The target is a probable inosine/xanthosine triphosphatase from Ardenticatena maritima.

Target sequence: MHKRTTNQEEAMPIVVVGSRNPVKVAAVQAAFAKLGDAWEVRAVDAPSGVSPQPIGHAETRRGARNRAQAALAAYPNAEFGVGLEGGVFEYDGEWYTGAWCAIVDRDGRVGWAGGGLILLPPAVVEGLRAGHELGTLMDRLSDEHNTKQKMGAIGLLTNGLVGRQETYEHLVLRALARWRRPEWFESEEEAG

Starting minibinder: GAEEVMAAVRDFLENGNPASGLSPDSEEGREAEIQRLFELIFQTIAELEELQAQEAAEPTEEVREQIETLREQLAMLLIRLFHRRIF

Structure prediction before any mutation:
């Protein structure tokens, strides 16, 4: 780190997170720090405009975009608004938990990433067949919650290798890919 | 009873946890939802056990329909619990 005099200080560009949740804010901070430039990260409490418990990609994506747009609108000098929304997804009777990230800029560009899908235990859907299996599952989940393990269910399923913040951070980084080659996303008419 | 649990679960699945007064996006709101999910899951399991005993003693279509509804609701509560513990 090189020390700078006050005459060399410059205003940092601003990214706004459409959430005050510290896990989401920290994920955006970590992702933007990897871009090589210093970014000022701001946060605003932005409603998703969708169900509190989104089901499926369309609803989850809409929540992420709504948060990103509201964030950008709240700070006229910001370059980006970022929205993160979790949801659940069904495929062939199996259920998954995951999330979407939307990033918007002032030119109306949107960067998207969805993922972090984790297969939920089959006992979640099928455990009703045997009360003992369901009781055992519920006792384990209740004990882990009551001990306030910070790892959460994602950490338990991955033996501590993946956390909630890291899952969000990876989505933010993937959504930023939209701006690494912006000309690849523009039509020839717009470029020309 | 069964009807009261079914109504409470339906309300939660449709509207979330607004009675907490907390933003569902906040960590405090997330924890309150998790607590509410545990409460509803345990109430649903207890009611299912009572209904299954009633069905074993005297099968009726009403009890069978209540069991089916609560089983579907329980599956959704469990899916949401796992989701909120992760996100």
């Amino acid at each position: 780190m090189h020390k700078r005099t006050t005459n060399q200080e410059e205003a940092m560009p601003i990214v706004v997170v459409g959430s005050r949740n510290p896990v989401k804010v920290a994920a955006v901070q970590a992702a933007f720090a990897k871009l090589g430039d210093a970014w000022e990260v701001r946060a605003v409490d932005a409603p998703s405009g969708v169900s509190p418990q989104p089901i499926g990609h369309a609803e989850t994506r809409r929540g992420a975009r709504n948060r990103a747009q509201a964030a950008l609108a709240a700070y006229p000098n910001a370059e980006f608004g970022v929205g993160l929304e979790g949801g659940v997804f069904e495929y062939d009777g199996e259920w998954y938990t995951g999330a979407w990230c939307a990033i918007v800029d002032r030119d109306g560009r949107v960067g998207w990433a969805g993922g972090g899908l984790i297969l939920l235990p089959p006992a979640v859907v099928e455990g009703l067949r045997a009360g003992h299996e369901l009781g055992t599952l519920m006792d384990r989940l209740s004990d882990e919650h009551n001990t306030k393990q910070k790892m959460g269910a994602i950490g338990l399923l991955t033996n501590g290798l993946v956390g909630r913040q890291e899952t969000y951070e990876h989505l933010v980084l993937r959504a930023l890919a939209r701006w690494r080659r912006p000309e690849w996303f523009e039509s020839e008419e717009e470029a020309g | 009873g069964a009807e009261e649990v079914m109504a409470a679960v339906r309300d939660f699945l449709e509207n979330g946890n607004p009675a907490s007064g907390l933003s569902p996006d906040s960590e405090e709101g997330r924890e309150a939802e998790i607590q509410r999910l545990f409460e509803l899951i345990f109430q649903t399991i207890a009611e299912l056990e009572e209904l299954q005993a009633q069905e074993a003693a005297e099968p009726t279509e009403e009890v069978r329909e209540q069991i089916e509804t609560l089983r579907e609701q329980l599956a959704m509560l469990l899916i949401r619990l796992f989701h909120r513990r992760i996100f």

Nothing here is measured experimentally; all structures and binding effects are computational predictions.

The first mutant carries F42Y and R85L. Binder F42 rests on target M138, while R85 hydrogen-bonds to the backbone of target L141 and A153. When you put both substitutions into the binder, predicted affinity rises, and this becomes the parent sequence. Y42 stays against target M138 and adds hydrogen bonds to D139 and to the backbone of both residues. L85 keeps the A153 bond and meets target H145, as binder E31 now does too. The added hydroxyl and the new packing may both contribute.

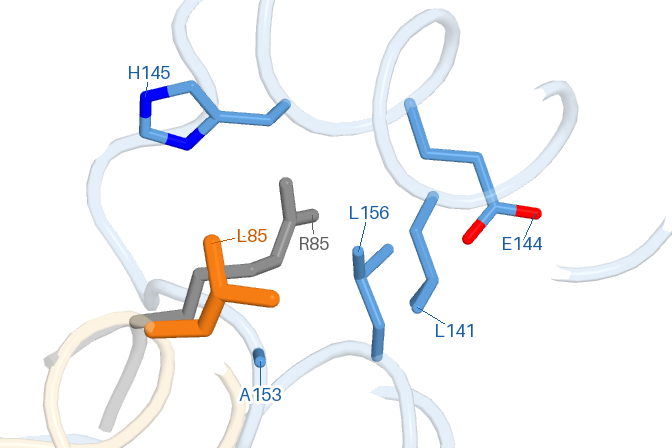
R85L beside target L141, H145 and A153, with the old side chain gray, the new one orange and target residues blue. The close-ups each come from a single predicted structure, whose polar contacts are dashed; the discussion ignores those that don't recur across predictions.

Next come S26A in a loop and L37F in helix 2, where the old residues only graze target N21 and Q53, respectively. There is reason to expect that the pair makes binding weaker, so it is dropped. F37 reaches target Q53, but binder L85 and I86 lose contacts with target A153. The larger ring may shift how the binder sits.

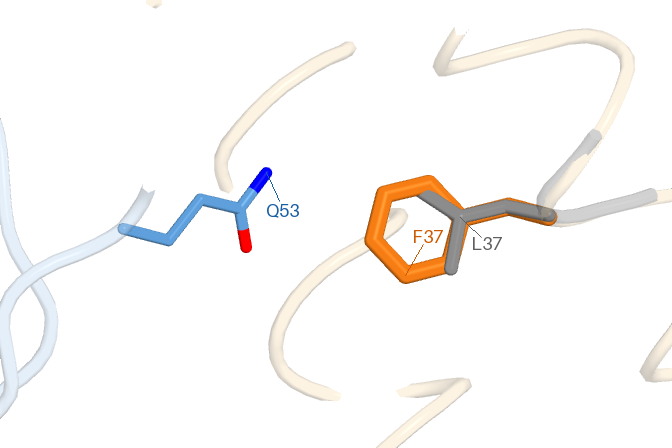
L37F beside target Q53.

E3A, A19G and F87N are made together. Of these binder positions, only the terminal F87 steadily touches the target, lying among T97, G98, A99, T167 and Y168. As a result of the substitutions, predicted affinity decreases sharply, and the parent sequence stays. N87 keeps the backbone-mediated bonds to target R164 and Y168 and gains a bond to T97, but the ring's packing is gone. A small polar side chain probably leaves this pocket underfilled.

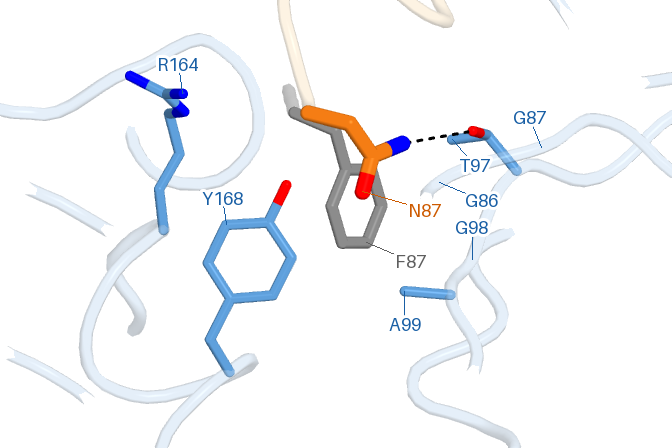
F87N among target T97, G98, A99, R164 and Y168.

Another mutant combines F12S, E27Q and A75W. Binder E27 bonds to target N21 and forms a salt bridge with R164, while binder A75 brushes target V124 and F12 has no lasting contact. Against the parent sequence, modelled binding is much weaker. Q27 retains only contact with target P22, although W75 gains target W95 and V125. The missing charge is a plausible cause, and removing F12 could also disturb the binder's own fold.

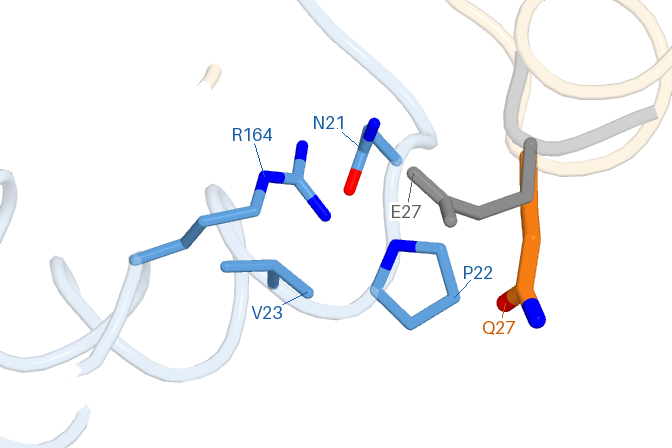
E27Q near target N21, P22 and R164.

R30I and R80N replace two binder arginines: R30 lies against the similarly charged target R164, and R80 against target Q53. The prediction for this mutant is weakened binding relative to the parent sequence. N80 still touches target Q53. I30 removes the apparent repulsion, yet binder E27 loses its bonds to target N21 and R164, suggesting that R30 helps position E27.

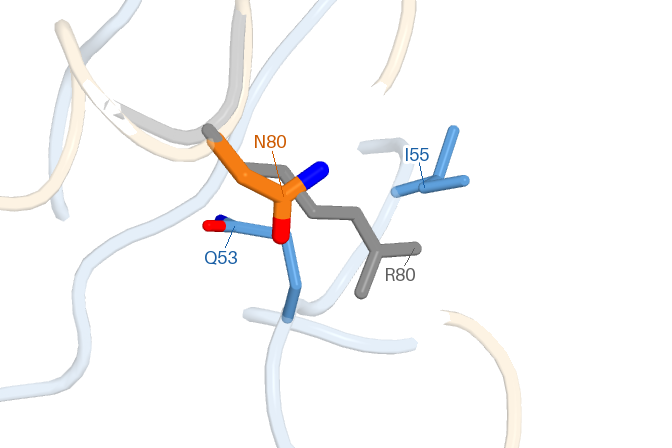
R80N beside target Q53 and I55.

R71W, I79V and F82V all fall in helix 3. Binder R71 has no stable target partner, I79 touches target V88, W95 and L120, and F82 covers target L120, P121, V124 and L141. With the binder changed this way, a large predicted impairment follows. W71 picks up target L128, but V79 loses target L120, which is the only partner V82 keeps. The valines seem too short for this hydrophobic surface.

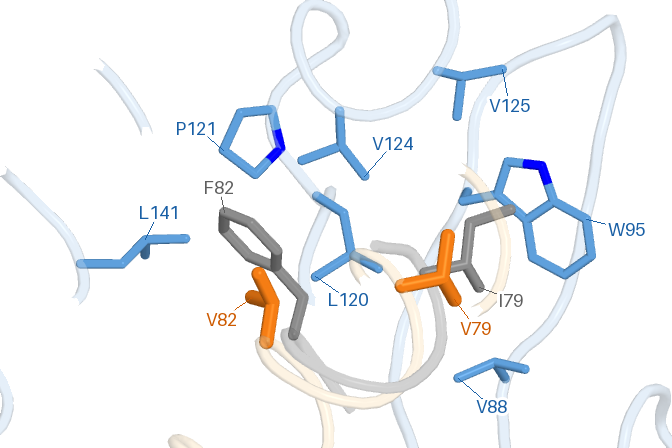
I79V and F82V facing target V88, W95, L120, P121, V124 and L141.

G16Q changes a loop glycine that skims target P52, and I45L a helix 2 residue resting on target L134. When you put them into the binder, computed affinity falls. L45 keeps the same partner and Q16 has no steady one, so the contacts do not explain the result.

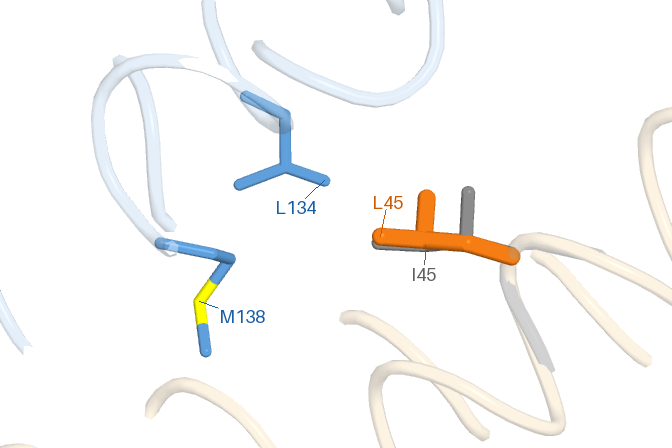
I45L beside target L134 and M138.

E27D shortens the acid paired with target R164. Alongside it, I86F enlarges a residue touching target T97, I118, A153, I154 and L157, and F87W enlarges the terminal ring beside target Y168. Binding can be expected to be weaker than for the parent sequence. D27 keeps the salt bridge but loses packing against target N21 and P22. F86 adds target L120, while W87 adds target G116 and a bond to T97 but loses the bond to Y168. Crowding at the terminus or the acid's shorter reach could be responsible.

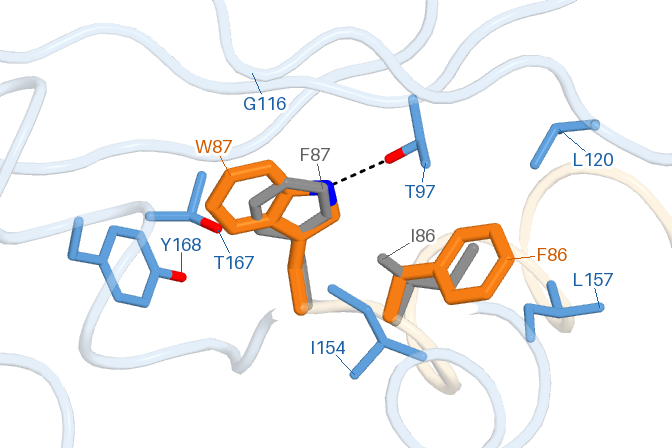
F87W and I86F among target T97, G116, L120, I154 and Y168.

The next mutant has R71Q, L78K and I79G. Binder L78 lies on target V124 and L134, I79 lies on target V88, W95 and L120, and R71 has no regular partner. As a result of these substitutions, predicted affinity decreases greatly. The complex cannot be modelled reliably, so the new contacts are unknown. A charge on a nonpolar face and a helix-loosening glycine are both likely liabilities.

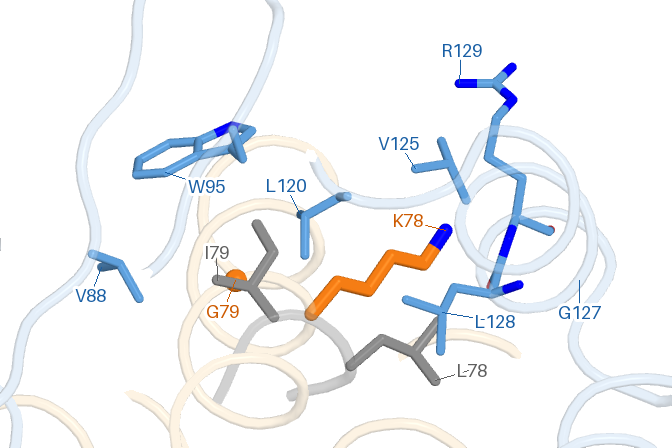
L78K and I79G with target V88, W95, L120 and V125.

D25E and E31Q alter two binder acids. In its loop, D25 bonds to target S19 and N21 and pairs with the positive K24 and R67, while binder E31 bonds to target H145. Compared with the parent sequence, this mutant is predicted to bind far more weakly. E25 keeps both salt bridges and Q31 keeps its hydrogen bond, but Q31 no longer packs against target H145, and binder E27 lets go of target N21. The longer acid may displace the loop, though these modest changes hardly account for so large a drop.

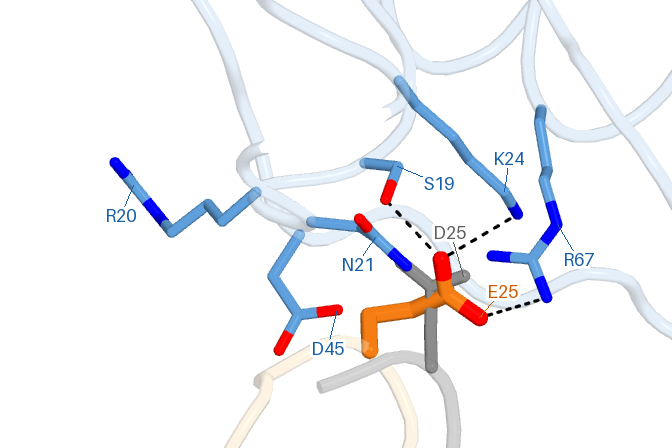
D25E among target S19, N21, K24 and R67.

M6Q, Q52R and R80F follow. Binder M6 and Q52 make no consistent target contact, and R80 leans on target Q53. The computed call is improved binding, and all three enter the parent sequence. F80 keeps target Q53 and extends to I55 and V88, nonpolar side chains that suit an aromatic ring. This is the likeliest source of the gain, although it is not tested alone. Binder H83 loses its bond to the backbone of target G87, so that bond appears dispensable.

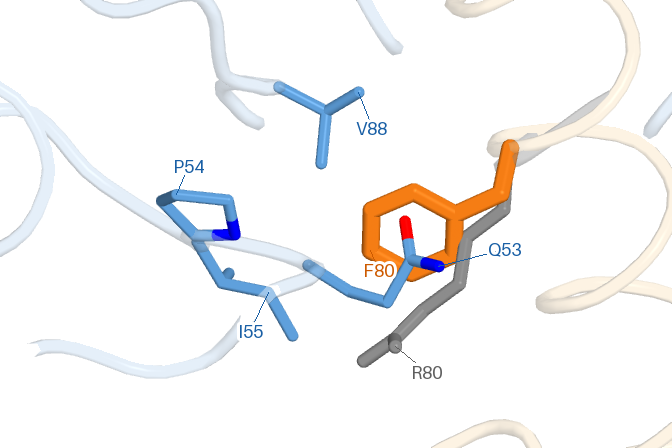
R80F beside target Q53, I55 and V88.

D11E and E33D each preserve a negative charge. Binder D11 has no steady target partner, and E33 only just reaches target Q53. The binder is changed by both, and what follows is a predicted enhancement, making this the new parent sequence. Neither new residue holds a target contact. Elsewhere, binder P24 meets target P52, and binder L78 takes over from L81 against target M138. The effect may be indirect, as the contacts offer no clear explanation.

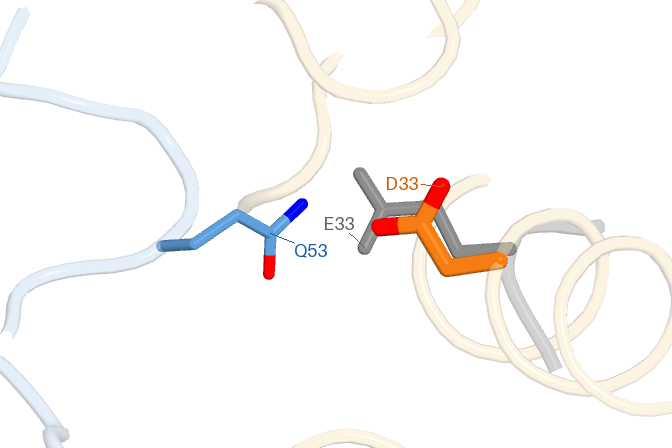
E33D near target Q53.

F38M, Y42R and F80R replace three binder aromatics. F38 sits on target L141 and S142, Y42 bonds to target M138 and D139, and F80 spans target Q53, I55 and V88. When you put these into the binder, predicted affinity falls steeply. M38 keeps its partners and adds target M138. R42 forms a salt bridge with target D139 but loses the bond to its backbone, and R80 bonds to target Q53 while giving up I55 and V88. The new polar interactions apparently do not make up for the rings.

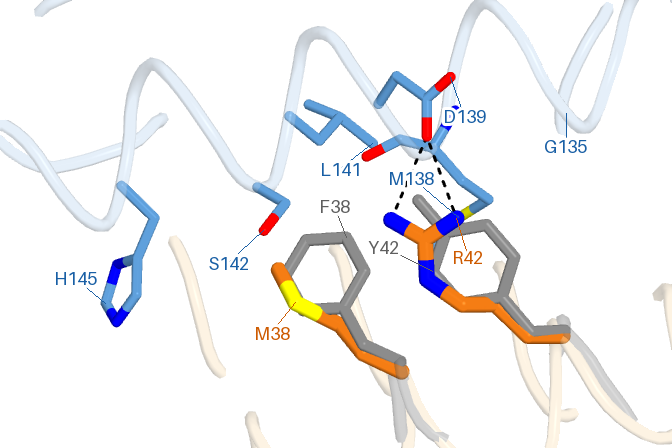
Y42R and F38M along target M138, D139, L141 and S142.

F82R, I86A and F87L alter the binder's C-terminal end. F82 covers the target patch around L120, I86 touches target T97, and F87 fills the pocket by target A99 and Y168. There is reason to expect much weaker binding, and no trustworthy bound arrangement emerges. Putting a charge on a nonpolar patch while shrinking two nearby side chains probably removes much of the anchoring.

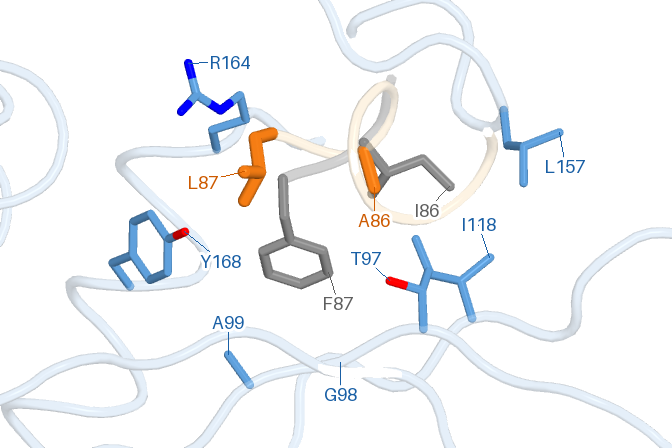
F87L and I86A, overlaid on the parent sequence's pose, with target T97, A99, I118 and Y168.

E31Y is paired with L81V. Binder E31 both packs against and hydrogen-bonds to target H145, while L81 lightly touches target M138. As a result of the pair, modelled affinity decreases, and neither is kept. Y31 stays against target H145 without the bond, V81 has no lasting contact, and binder L78 and I79 lose target V125. The missing bond and altered helix 3 packing may share the cost.

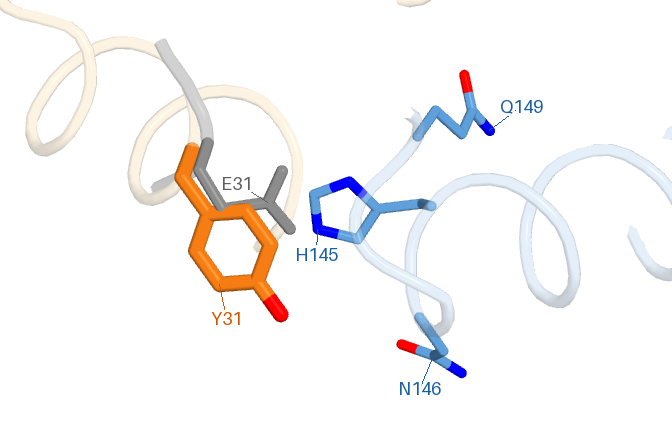
E31Y near target H145, N146 and Q149.

The best design carries M6Q, D11E, E33D, F42Y, Q52R, R80F and R85L. It is predicted to bind far better than the starting minibinder, with a confidently modelled interface.

Final sequence: GAEEVQAAVREFLENGNPASGLSPDSEEGREADIQRLFELIYQTIAELEELRAQEAAEPTEEVREQIETLREQLAMLLIFLFHRLIF

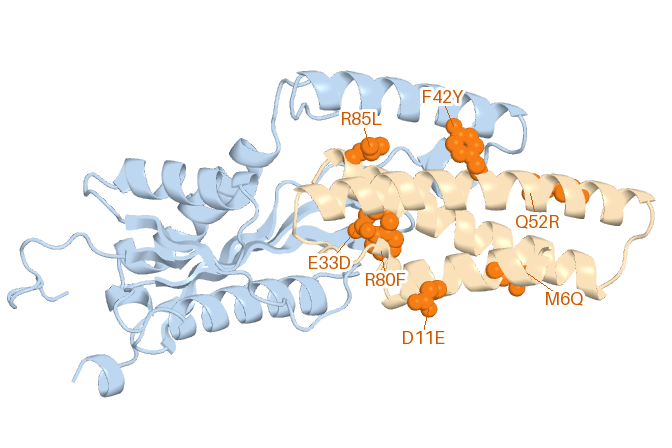
The whole final complex, with the target pale blue, the binder pale orange and side chains that differ from the start as orange spheres.

The predictions favor a binder with a broad hydrophobic face along helix 3: L78, I79 and F82 over target W95, L120 and V124, F80 reaching target I55 and V88, and L85 against target H145. Binder H83 and I86 meet target T97, and phenylalanine at 87 suits the pocket beside target A99 and Y168. On helix 2, they favor F38 against target L141 and a tyrosine at 42 that can both pack and hydrogen-bond at target M138 and D139. The polar contacts fare best with acids of the original length: D25 for target K24 and R67, E27 for target N21 and R164 (with binder R30 retained nearby), and E31 for target H145.

Because the substitutions come in groups, each single-position preference is an inference. Taken together, the predictions argue against shrinking or charging the hydrophobic face, enlarging the terminal residues, resizing or neutralizing those acids, and trading aromatic packing for polar bonds.